# Designing an antibody against thioredoxin

The binder covers a surface of thioredoxin, a small redox protein here from Aculeata, where a helix runs through a loop into a strand, mixing hydrophobic and acidic side chains. The complexes are modeled, and every binding outcome is a prediction drawn from them rather than a measurement.

Target sequence: MNGTVPVIVNFHADWCDPCKILTPKLIELIEPMDKLDLAIIDVEENPELVHVFEVKAVPAVIAISNGLVVDKFIGLVNNEMIENLIQKLIHEGPMNTENNKS

Starting antibody Fv: VH: EVQLVESGGGLVQPGGSLRLSCATSGFTISRNNMSWVRQAPGKGLVWIGEVRKGDGSTNYTPSLKDQFTISRDNAKNTLYLQMNSLRAEDTAVYYCTRNSPKGADIGHPWFIYWGQGTLVTVSS VL: DIQMTQSPSSLSASVGDRVTITCRASQDIISFLNWYQQKPGKAPKLLIYNAIILQSGVPSRFSGSGSGTDFTFTISSLQPEDIATYYCQQSRSLPITFGQGTKLEIK

The predicted pose of the binder on its target:
Amino acid sequence: MNGTVPVIVNFHADWCDPCKILTPKLIELIEPMDKLDLAIIDVEENPELVHVFEVKAVPAVIAISNGLVVDKFIGLVNNEMIENLIQKLIHEGPMNTENNKS
Amino acid sequence: EVQLVESGGGLVQPGGSLRLSCATSGFTISRNNMSWVRQAPGKGLVWIGEVRKGDGSTNYTPSLKDQFTISRDNAKNTLYLQMNSLRAEDTAVYYCTRNSPKGADIGHPWFIYWGQGTLVTVSS
Amino acid sequence: DIQMTQSPSSLSASVGDRVTITCRASQDIISFLNWYQQKPGKAPKLLIYNAIILQSGVPSRFSGSGSGTDFTFTISSLQPEDIATYYCQQSRSLPITFGQGTKLEIK
């Protein structure tokens, strides 16, 4: 009940050229949606979050559902991977757990 | 689909008050920051202020702060602009818009989705 | 408050011309600068955000450049449908502010 939609968290930096492609794509896909939120985190402004999520490189994409990390991508992520992640999150939503991948 | 529809514009006397509404659909207003922007006839765009997601705190262009109040009704998915002590220079088209990127706590917003605008005319 | 000054206030150009509009911020806004097109009777339409990023569905003849205080908006080959007023907008800090606008006409 406490803000129950899944969140995609995108870590980026101004010096990260691949981020300049990935972040706009995430925005494009998520902007028209209601079932999914986006958080865009500048790693230079948010070192505590970088530490907590163990973000060792940018770009990074972390999917959170029901307060749990359910996916994590570090480095280059293509459009198909992002689109598949989004479909997974909106169809499996708050009831999805990490254990399903086993 | 995301939609915003302003209403409540019209003719009002100087010194009067008016409340504008912005009915929204296709998104959850309480999970987004929302803004009002106005444009006087033949003039540029002026950001009035915003209501923030979650707690509903507000920020305003300082010169407009005492005259305007932004609020929302989360159950109705509706944004409001209360306008008081209106003057001729408040004559404008009033737009509601959703701050992008969607759902950001803190942001450097741009504006993709706008209503069609509602005209407020303050005749002296 | 951060003031945004656009140049020129108006211009006329021929179809096919390269059109350049500039926007200057009174303070460093890094790259938090957005460009809009507005046609009469319509709401503004976002073209470019964060100085250089083309909004989805916007033709590639539109582009933006700059950082800090000086920003440029370019139409590489002017089309008849590009007749509009163009605005820059900073989002570095509150209050959000817009440039005065540039009215673009066809000769």
């Amino acid at each position: 009940m406490n803000g129950t939609v899944p969140v995609i968290v995108n870590f980026h930096a101004d010096w990260c050229d691949p981020c300049k492609i990935l972040t706009p794509k995430l925005i494009e896909l998520i902007e028209p949606m209601d079932k999914l939120d986006l958080a865009i985190i500048d790693v230079e402004e948010n070192p505590e979050l970088v530490h907590v999520f163990e973000v060792k490189a940018v770009p990074a994409v972390i999917a959170i559902s029901n307060g749990l990390v359910v996916d994590k991508f570090i480095g280059l992520v293509n459009n198909e991977m992002i689109e598949n992640l989004i479909q997974k999150l909106i169809h499996e939503g708050p009831m999805n757990t990490e254990n399903n991948k086993s | 689909e995301v939609q915003l529809v302003e209403s409540g514009g019209g003719l009002v006397q100087p010194g009067g008050s008016l409340r504008l509404s912005c009915a929204t659909s296709g998104f959850t207003i309480s999970r987004n920051n929302m803004s009002w922007v106005r444009q006087a006839p033949g003039k540029g765009l002026v950001w009035i202020g915003e209501v923030r997601k979650g707690d509903g705190s507000t920020n305003y262009t300082p010169s407009l702060k005492d005259q305007f109040t932004i609020s929302r009704d989360n159950a109705k998915n509706t944004l409001y602009l209360q306008m008081n002590s209106l003057r001729a220079e408040d004559t404008a088209v009033y737009y509601c818009t959703r701050n992008s990127p969607k759902g950001a706590d803190i942001g450097h917003p741009w504006f993709i989705y706008w209503g069609q605008g509602t005209l407020v005319t303050v005749s002296s | 408050d951060i003031q945004m000054t656009q140049s020129p206030s108006s211009l006329s150009a021929s179809v096919g011309d390269r059109v350049t509009i500039t926007c200057r911020a009174s303070q460093d806004i890094i790259s938090f600068l957005n460009w809009y097109q507005q046609k009469p009777g319509k709401a503004p339409k976002l073209l470019i955000y964060n100085a250089i990023i083309l909004q989805s569905g916007v033709p590639s003849r539109f582009s933006g450049s700059g950082s800090g205080t000086d920003f440029t908006f370019t139409i590489s080959s002017l089309q008849p449908e590009d007749i509009a007023t163009y605005y820059c907008q900073q989002s570095r800090s509150l209050p959000i502010t817009f440039g005065q606008g540039t009215k673009l006409e066809i000769k």

Numbering is sequential along each chain. Each mutant is made from and compared with the best design so far, the incumbent.

## The helix and its surroundings

What does heavy-chain S100->T / light-chain Y49->P do? Predicted binding is sharply reduced. S100, in CDR-H3, hydrogen-bonds to target E31, while framework Y49 grazes target P24 and I27. The mutant has no reliable pose, so the cause is uncertain, though proline may distort the framework.

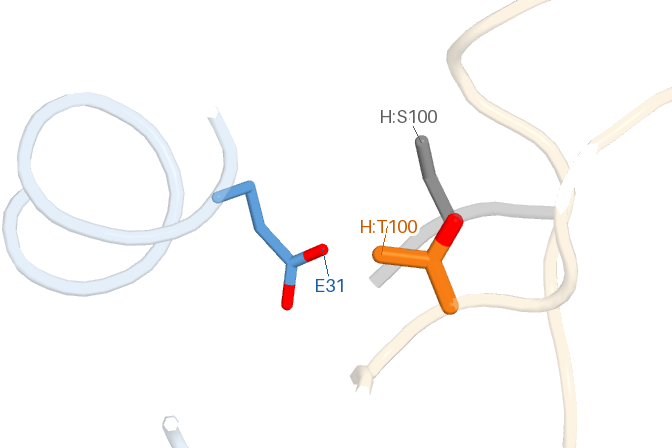
Heavy-chain S100->T beside target E31, with the old side chain gray, the new one orange and target residues blue. Here and below, any dashes link polar atoms that lie close in one sampled model; the text counts only contacts that most of the models share.

How does heavy-chain T28->I / Y113->W fare? It ranks far worse, with no dependable pose. T28, in CDR-H1, hydrogen-bonds to target D34 through both backbone and side chain, and isoleucine lacks the hydroxyl. Y113 only brushes target E31 and P32, but added bulk there could also matter.

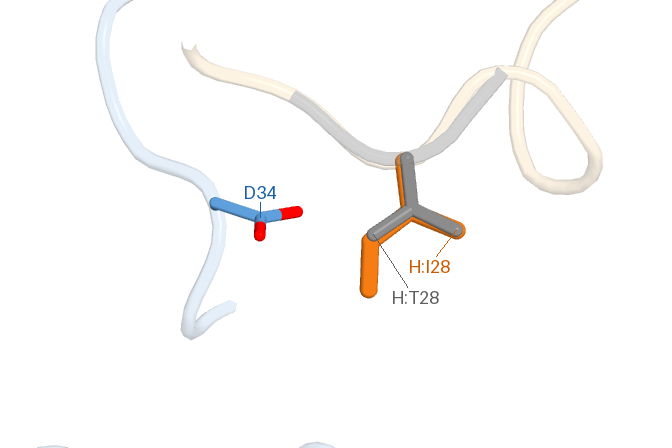
Heavy-chain T28->I near target D34, with the mutant laid onto the earlier design's pose.

What about heavy-chain W110->Y / light-chain I30->R? It is predicted to bind more tightly and becomes the incumbent. In CDR-L1, isoleucine had no steady contact, whereas arginine forms salt bridges with target D14, D42 and E45. Heavy-chain H108 and light-chain R92 also engage target E45. Tyrosine contacts target I27 less than tryptophan did, so charge pairing is the likelier explanation, although neither replacement is tested alone.

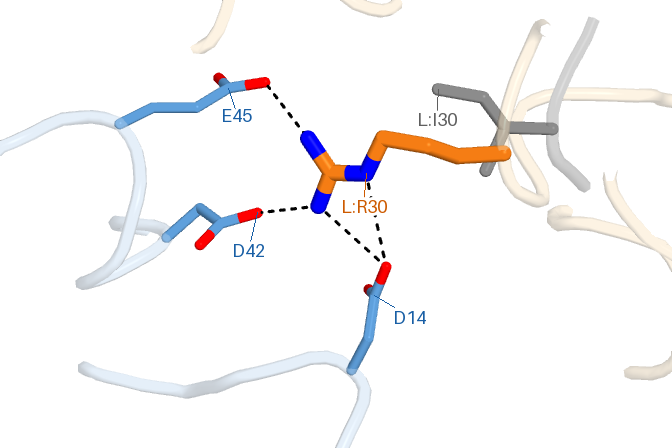
Light-chain I30->R with target D14, D42 and E45.

What follows from heavy-chain P101->K / light-chain Y49->F? Computed binding goes down steeply, and no pose can be trusted. P101 rests against target I27 and I40, a hydrophobic spot probably ill suited to a charge. Y49, also against target I27, loses only its hydroxyl but cannot be cleared of blame.

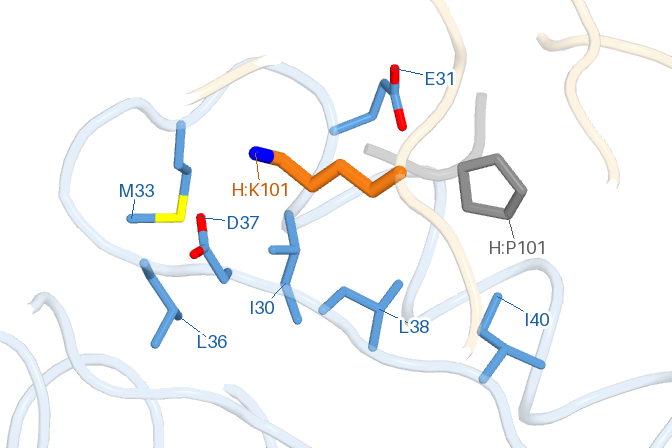
Heavy-chain P101->K among target I30, E31, L38 and I40.

Does heavy-chain F27->G / light-chain I53->F matter? Predicted binding is essentially unchanged, so the incumbent stays. Heavy-chain position 27 skims target D34 either way. In CDR-L2, phenylalanine keeps isoleucine's contact with target P24 and adds K20, without net benefit to the pair.

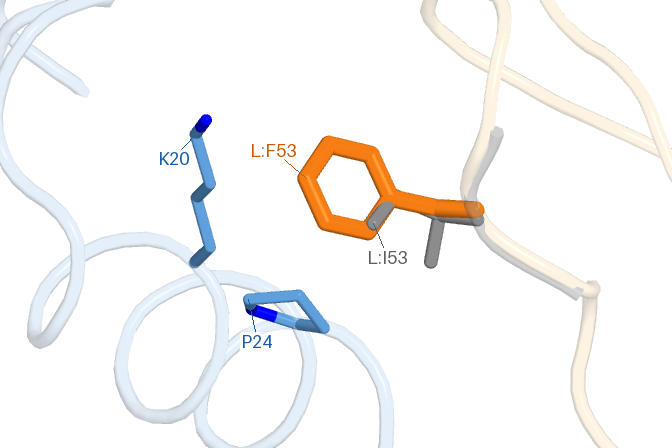
Light-chain I53->F beside target K20 and P24.

## The acidic patches and the strand

How about heavy-chain R31->K / light-chain R92->E? The pair is predicted to be very harmful and yields no credible pose. R31 lies against target V5 and forms salt bridges with D34 and D37, a network lysine may not span. Replacing R92, which pairs with target E45, probably turns attraction into repulsion.

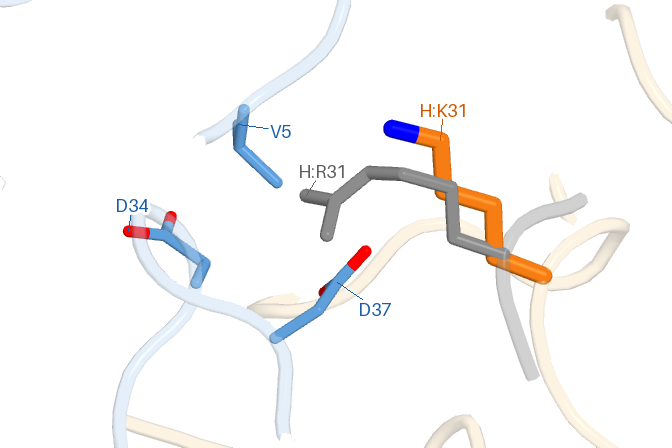
Heavy-chain R31->K with target V5, D34 and D37.

What happens with heavy-chain P101->M / K102->T? The mutant ranks much worse. K102 lies along target I30, E31 and M33, hydrogen-bonds to the M33 and L36 backbone, and pairs with D37. Threonine, short and uncharged, merely grazes target L38 and A39. Methionine contacts target E31 and L38 instead of I27 and I40, and heavy-chain S100 loses its hydrogen bond.

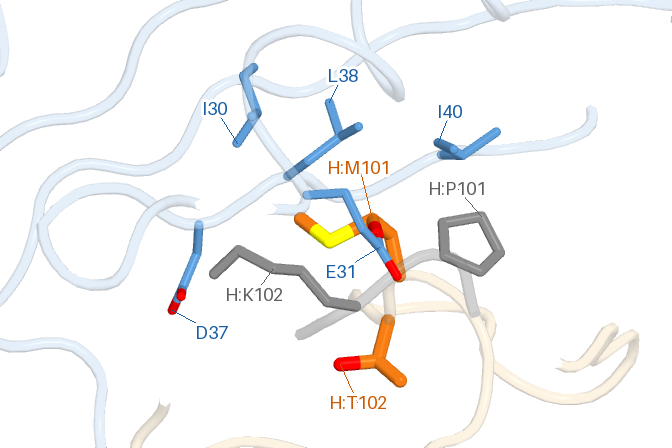
Heavy-chain K102->T / P101->M with target I30, E31, D37, L38 and I40, the old binder laid onto the new pose.

And heavy-chain I112->K / light-chain F32->N? These are predicted to be harmless, though no advance on the incumbent. I112's contact with target E31 and F32's faint touch on target E45 both vanish, suggesting that neither is essential.

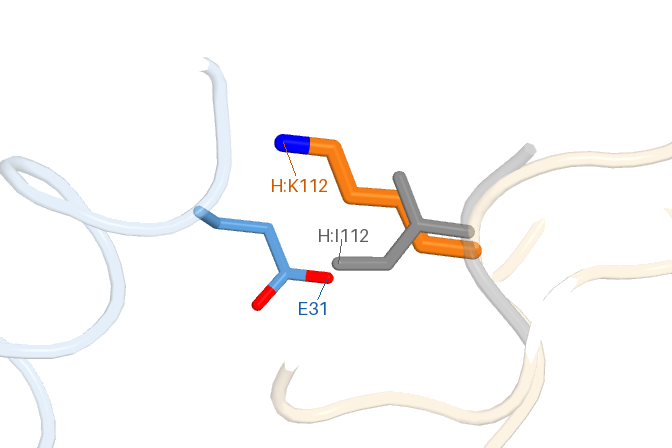
Heavy-chain I112->K near target E31.

Where does heavy-chain G103->M / light-chain Y49->V land? It is predicted to bind more weakly. Glycine hardly meets the target, while methionine settles against target V7, L38 and A39 and makes a backbone hydrogen bond with L38. However, valine gives up Y49's contact with target I27, as does heavy-chain P101, and heavy-chain H108 loses its hydrogen bond to target E45. The losses may outweigh the gains.

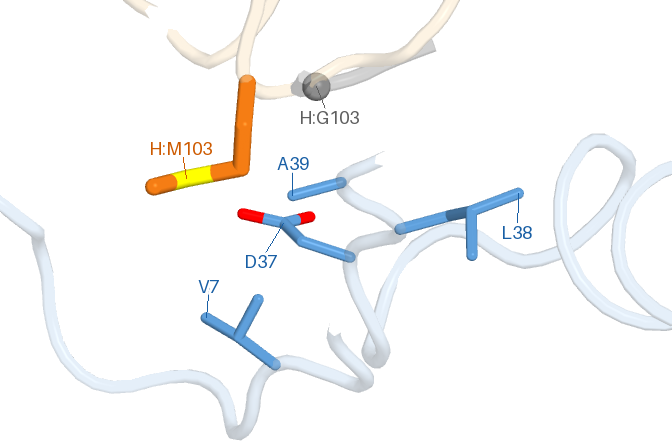
Heavy-chain G103->M with target V7, D37, L38 and A39.

What comes of heavy-chain Y110->M / light-chain F32->I? Predicted binding is improved, making this the incumbent. Methionine nestles against target I27, which tyrosine only brushed; its flexible hydrophobic side chain may fit better. Light-chain position 32 still just grazes target E45. Heavy-chain P101 and K102 gain contacts with target L38, and I106 with target I41, so either replacement might act by reseating CDR-H3.

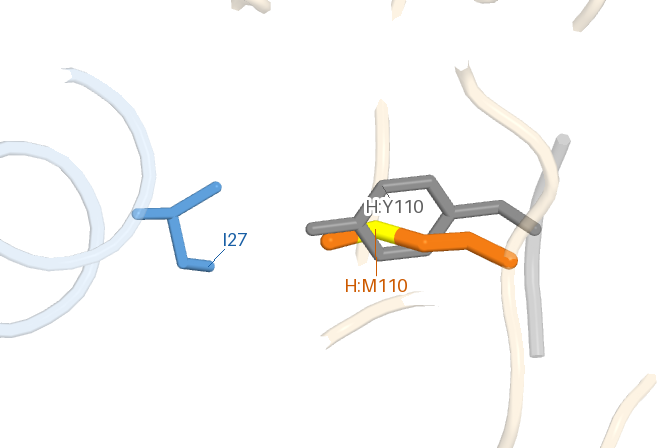
Heavy-chain Y110->M beside target I27.

## CDR-H3 and its neighbors

How does heavy-chain S100->T / light-chain I53->M compare? Computed binding goes down. Threonine retains the hydrogen bond to target E31, and methionine extends from target P24 to K20 and T23. Yet heavy-chain M110 leaves target I27, and light-chain R30 loses its salt bridge to target D14, though other light-chain residues now hydrogen-bond there. The binder appears to shift unfavorably.

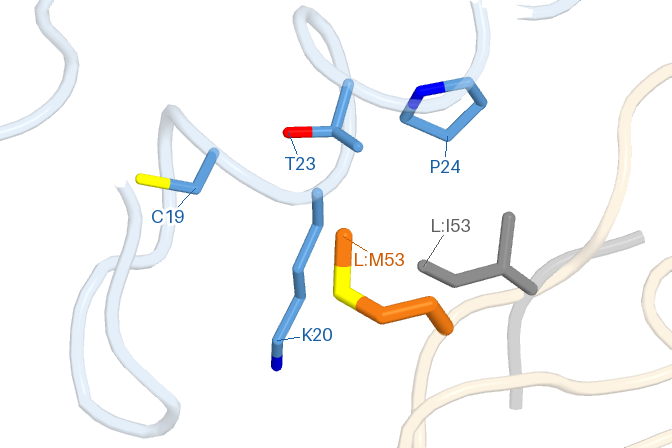
Light-chain I53->M with target K20, T23 and P24.

What is the effect of heavy-chain K102->L / G107->P? Predicted binding is greatly reduced. Leucine keeps the backbone hydrogen bond to target E31 but cannot supply lysine's salt bridge to D37 or its bonds to M33 and L36. G107 only skimmed target I40, but proline may bend the loop, and heavy-chain P101 and I106 lose strand contacts.

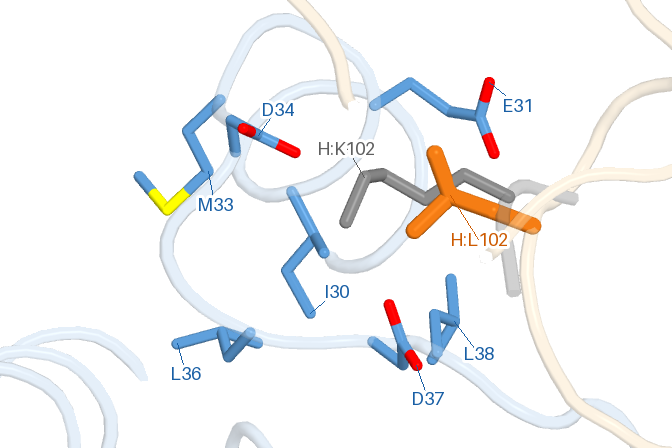
Heavy-chain K102->L with target E31, M33, L36 and D37.

What about heavy-chain S100->N / light-chain I52->G? This mutant ranks far worse. Asparagine is polar but fails to keep serine's hydrogen bond to target E31, and glycine abandons I52's contact with target K20. Heavy-chain T28 and R98 each lose a hydrogen bond too, suggesting a wider disturbance.

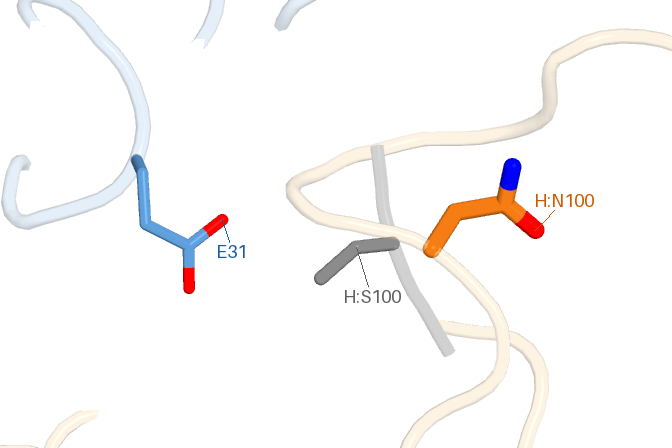
Heavy-chain S100->N beside target E31.

How does heavy-chain S100->M / I112->N turn out? It is predicted to bind much more weakly. Methionine presses against target I27 and E31 without a hydrogen bond, while heavy-chain P101, K102 and M110 each lose a hydrophobic contact. Asparagine leaves target E31, but so did lysine in an earlier neutral pair, making crowding at position 100 the stronger suspect.

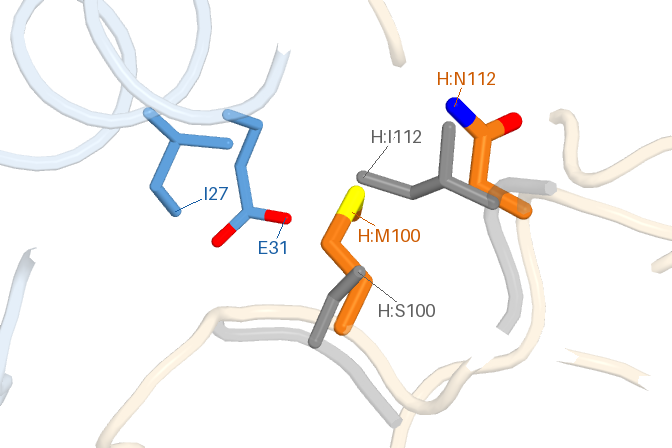
Heavy-chain S100->M / I112->N with target I27 and E31.

What does heavy-chain R31->Q / I106->V bring? Computed binding drops heavily. Neutral glutamine forfeits R31's salt bridges to target D34 and D37, and the shorter valine scarcely reaches target I41. Lost charge pairing and looser packing may both contribute.

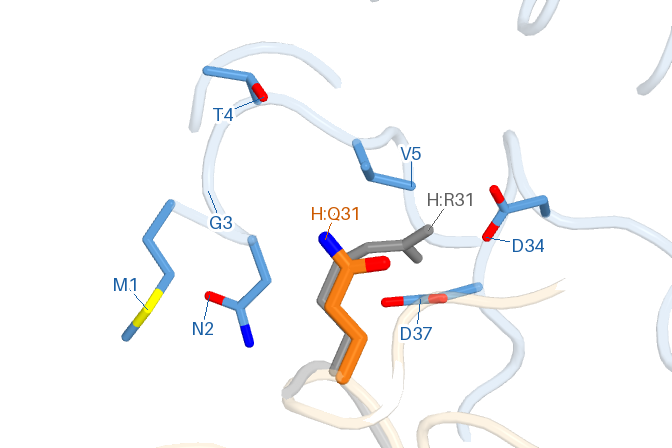
Heavy-chain R31->Q with target N2, V5, D34 and D37.

And heavy-chain S100->T / P101->L? They are predicted to be very harmful, with no convincing pose. S100 bonded to target E31, and P101 sat against target L38 and I40. Leucine preserves hydrophobicity, so proline's compact shape or backbone restraint may matter, although threonine could share the blame.

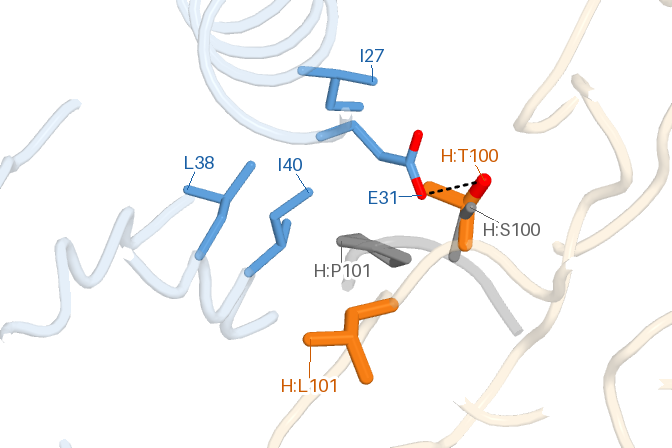
Heavy-chain P101->L / S100->T with target I27, E31, L38 and I40.

How does heavy-chain G103->A / light-chain R30->P fare? It ranks worse. Alanine adds contact with target A39 and a backbone hydrogen bond with L38. Proline, however, erases R30's salt bridges to target D14, D42 and E45, a plausible cause of the decline. Heavy-chain K102 also switches its salt bridge from target D37 to E31.

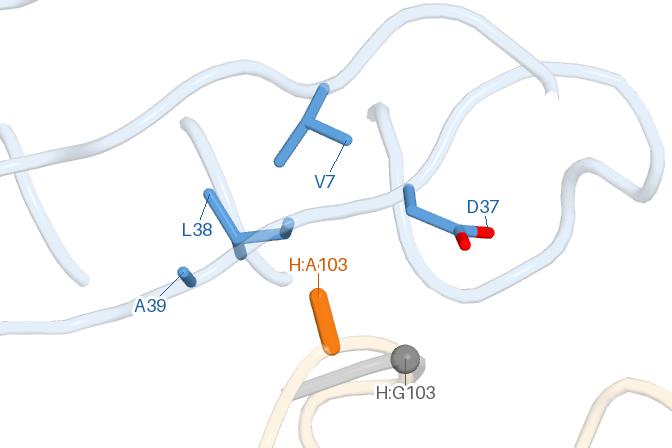
Heavy-chain G103->A with target D37, L38 and A39.

What happens with heavy-chain K102->R / I106->A? Predicted binding is reduced. Arginine preserves much of lysine's polar network and adds a salt bridge to target D34, but loses packing on I30 and M33 and the backbone bond with L38. Alanine no longer reaches target I41. Retained charge may explain why the drop is smaller than in the threonine and leucine mutants at position 102.

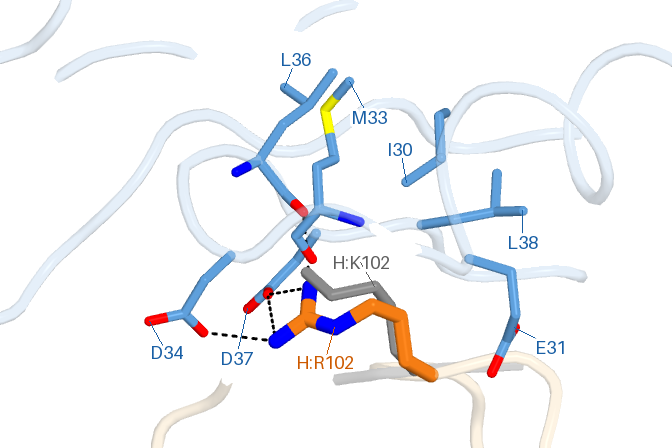
Heavy-chain K102->R with target I30, M33, D34, D37 and L38.

## What this target wants

The best design carries heavy-chain W110->M and light-chain I30->R / F32->I. It ranks better than the start, and its interface is modeled with confidence.

Final sequence: VH: EVQLVESGGGLVQPGGSLRLSCATSGFTISRNNMSWVRQAPGKGLVWIGEVRKGDGSTNYTPSLKDQFTISRDNAKNTLYLQMNSLRAEDTAVYYCTRNSPKGADIGHPMFIYWGQGTLVTVSS VL: DIQMTQSPSSLSASVGDRVTITCRASQDIRSILNWYQQKPGKAPKLLIYNAIILQSGVPSRFSGSGSGTDFTFTISSLQPEDIATYYCQQSRSLPITFGQGTKLEIK

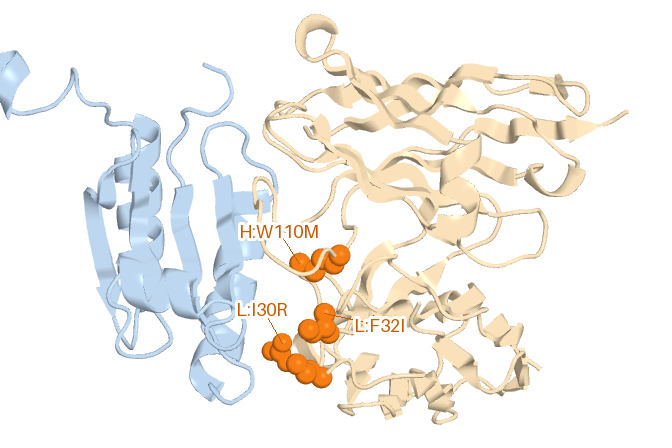
The final complex, with the target pale blue, the binder pale orange and side chains that differ from the start as orange spheres.

Because replacements come in pairs, preferences at single positions are inferences. The predictions favor positive charges facing the target's acidic groups: heavy-chain R31 and K102 at target D34 and D37, heavy-chain R98 at target E31, and light-chain R30 and R92 at the patch around target E45. Small hydroxyl side chains suit heavy-chain T28 and S100, which hydrogen-bond to target D34 and E31.

Between the charges, the predictions favor fitted hydrophobic contacts: heavy-chain P101 on target L38 and I40, heavy-chain I106 on target I41, and heavy-chain M110 and light-chain Y49 on target I27. Heavy-chain 27 and 112 and light-chain 32 appear more tolerant.

They disfavor removing or reversing those charges, enlarging heavy-chain S100 or P101, shortening heavy-chain I106, and gaining peripheral contacts at the expense of central ones.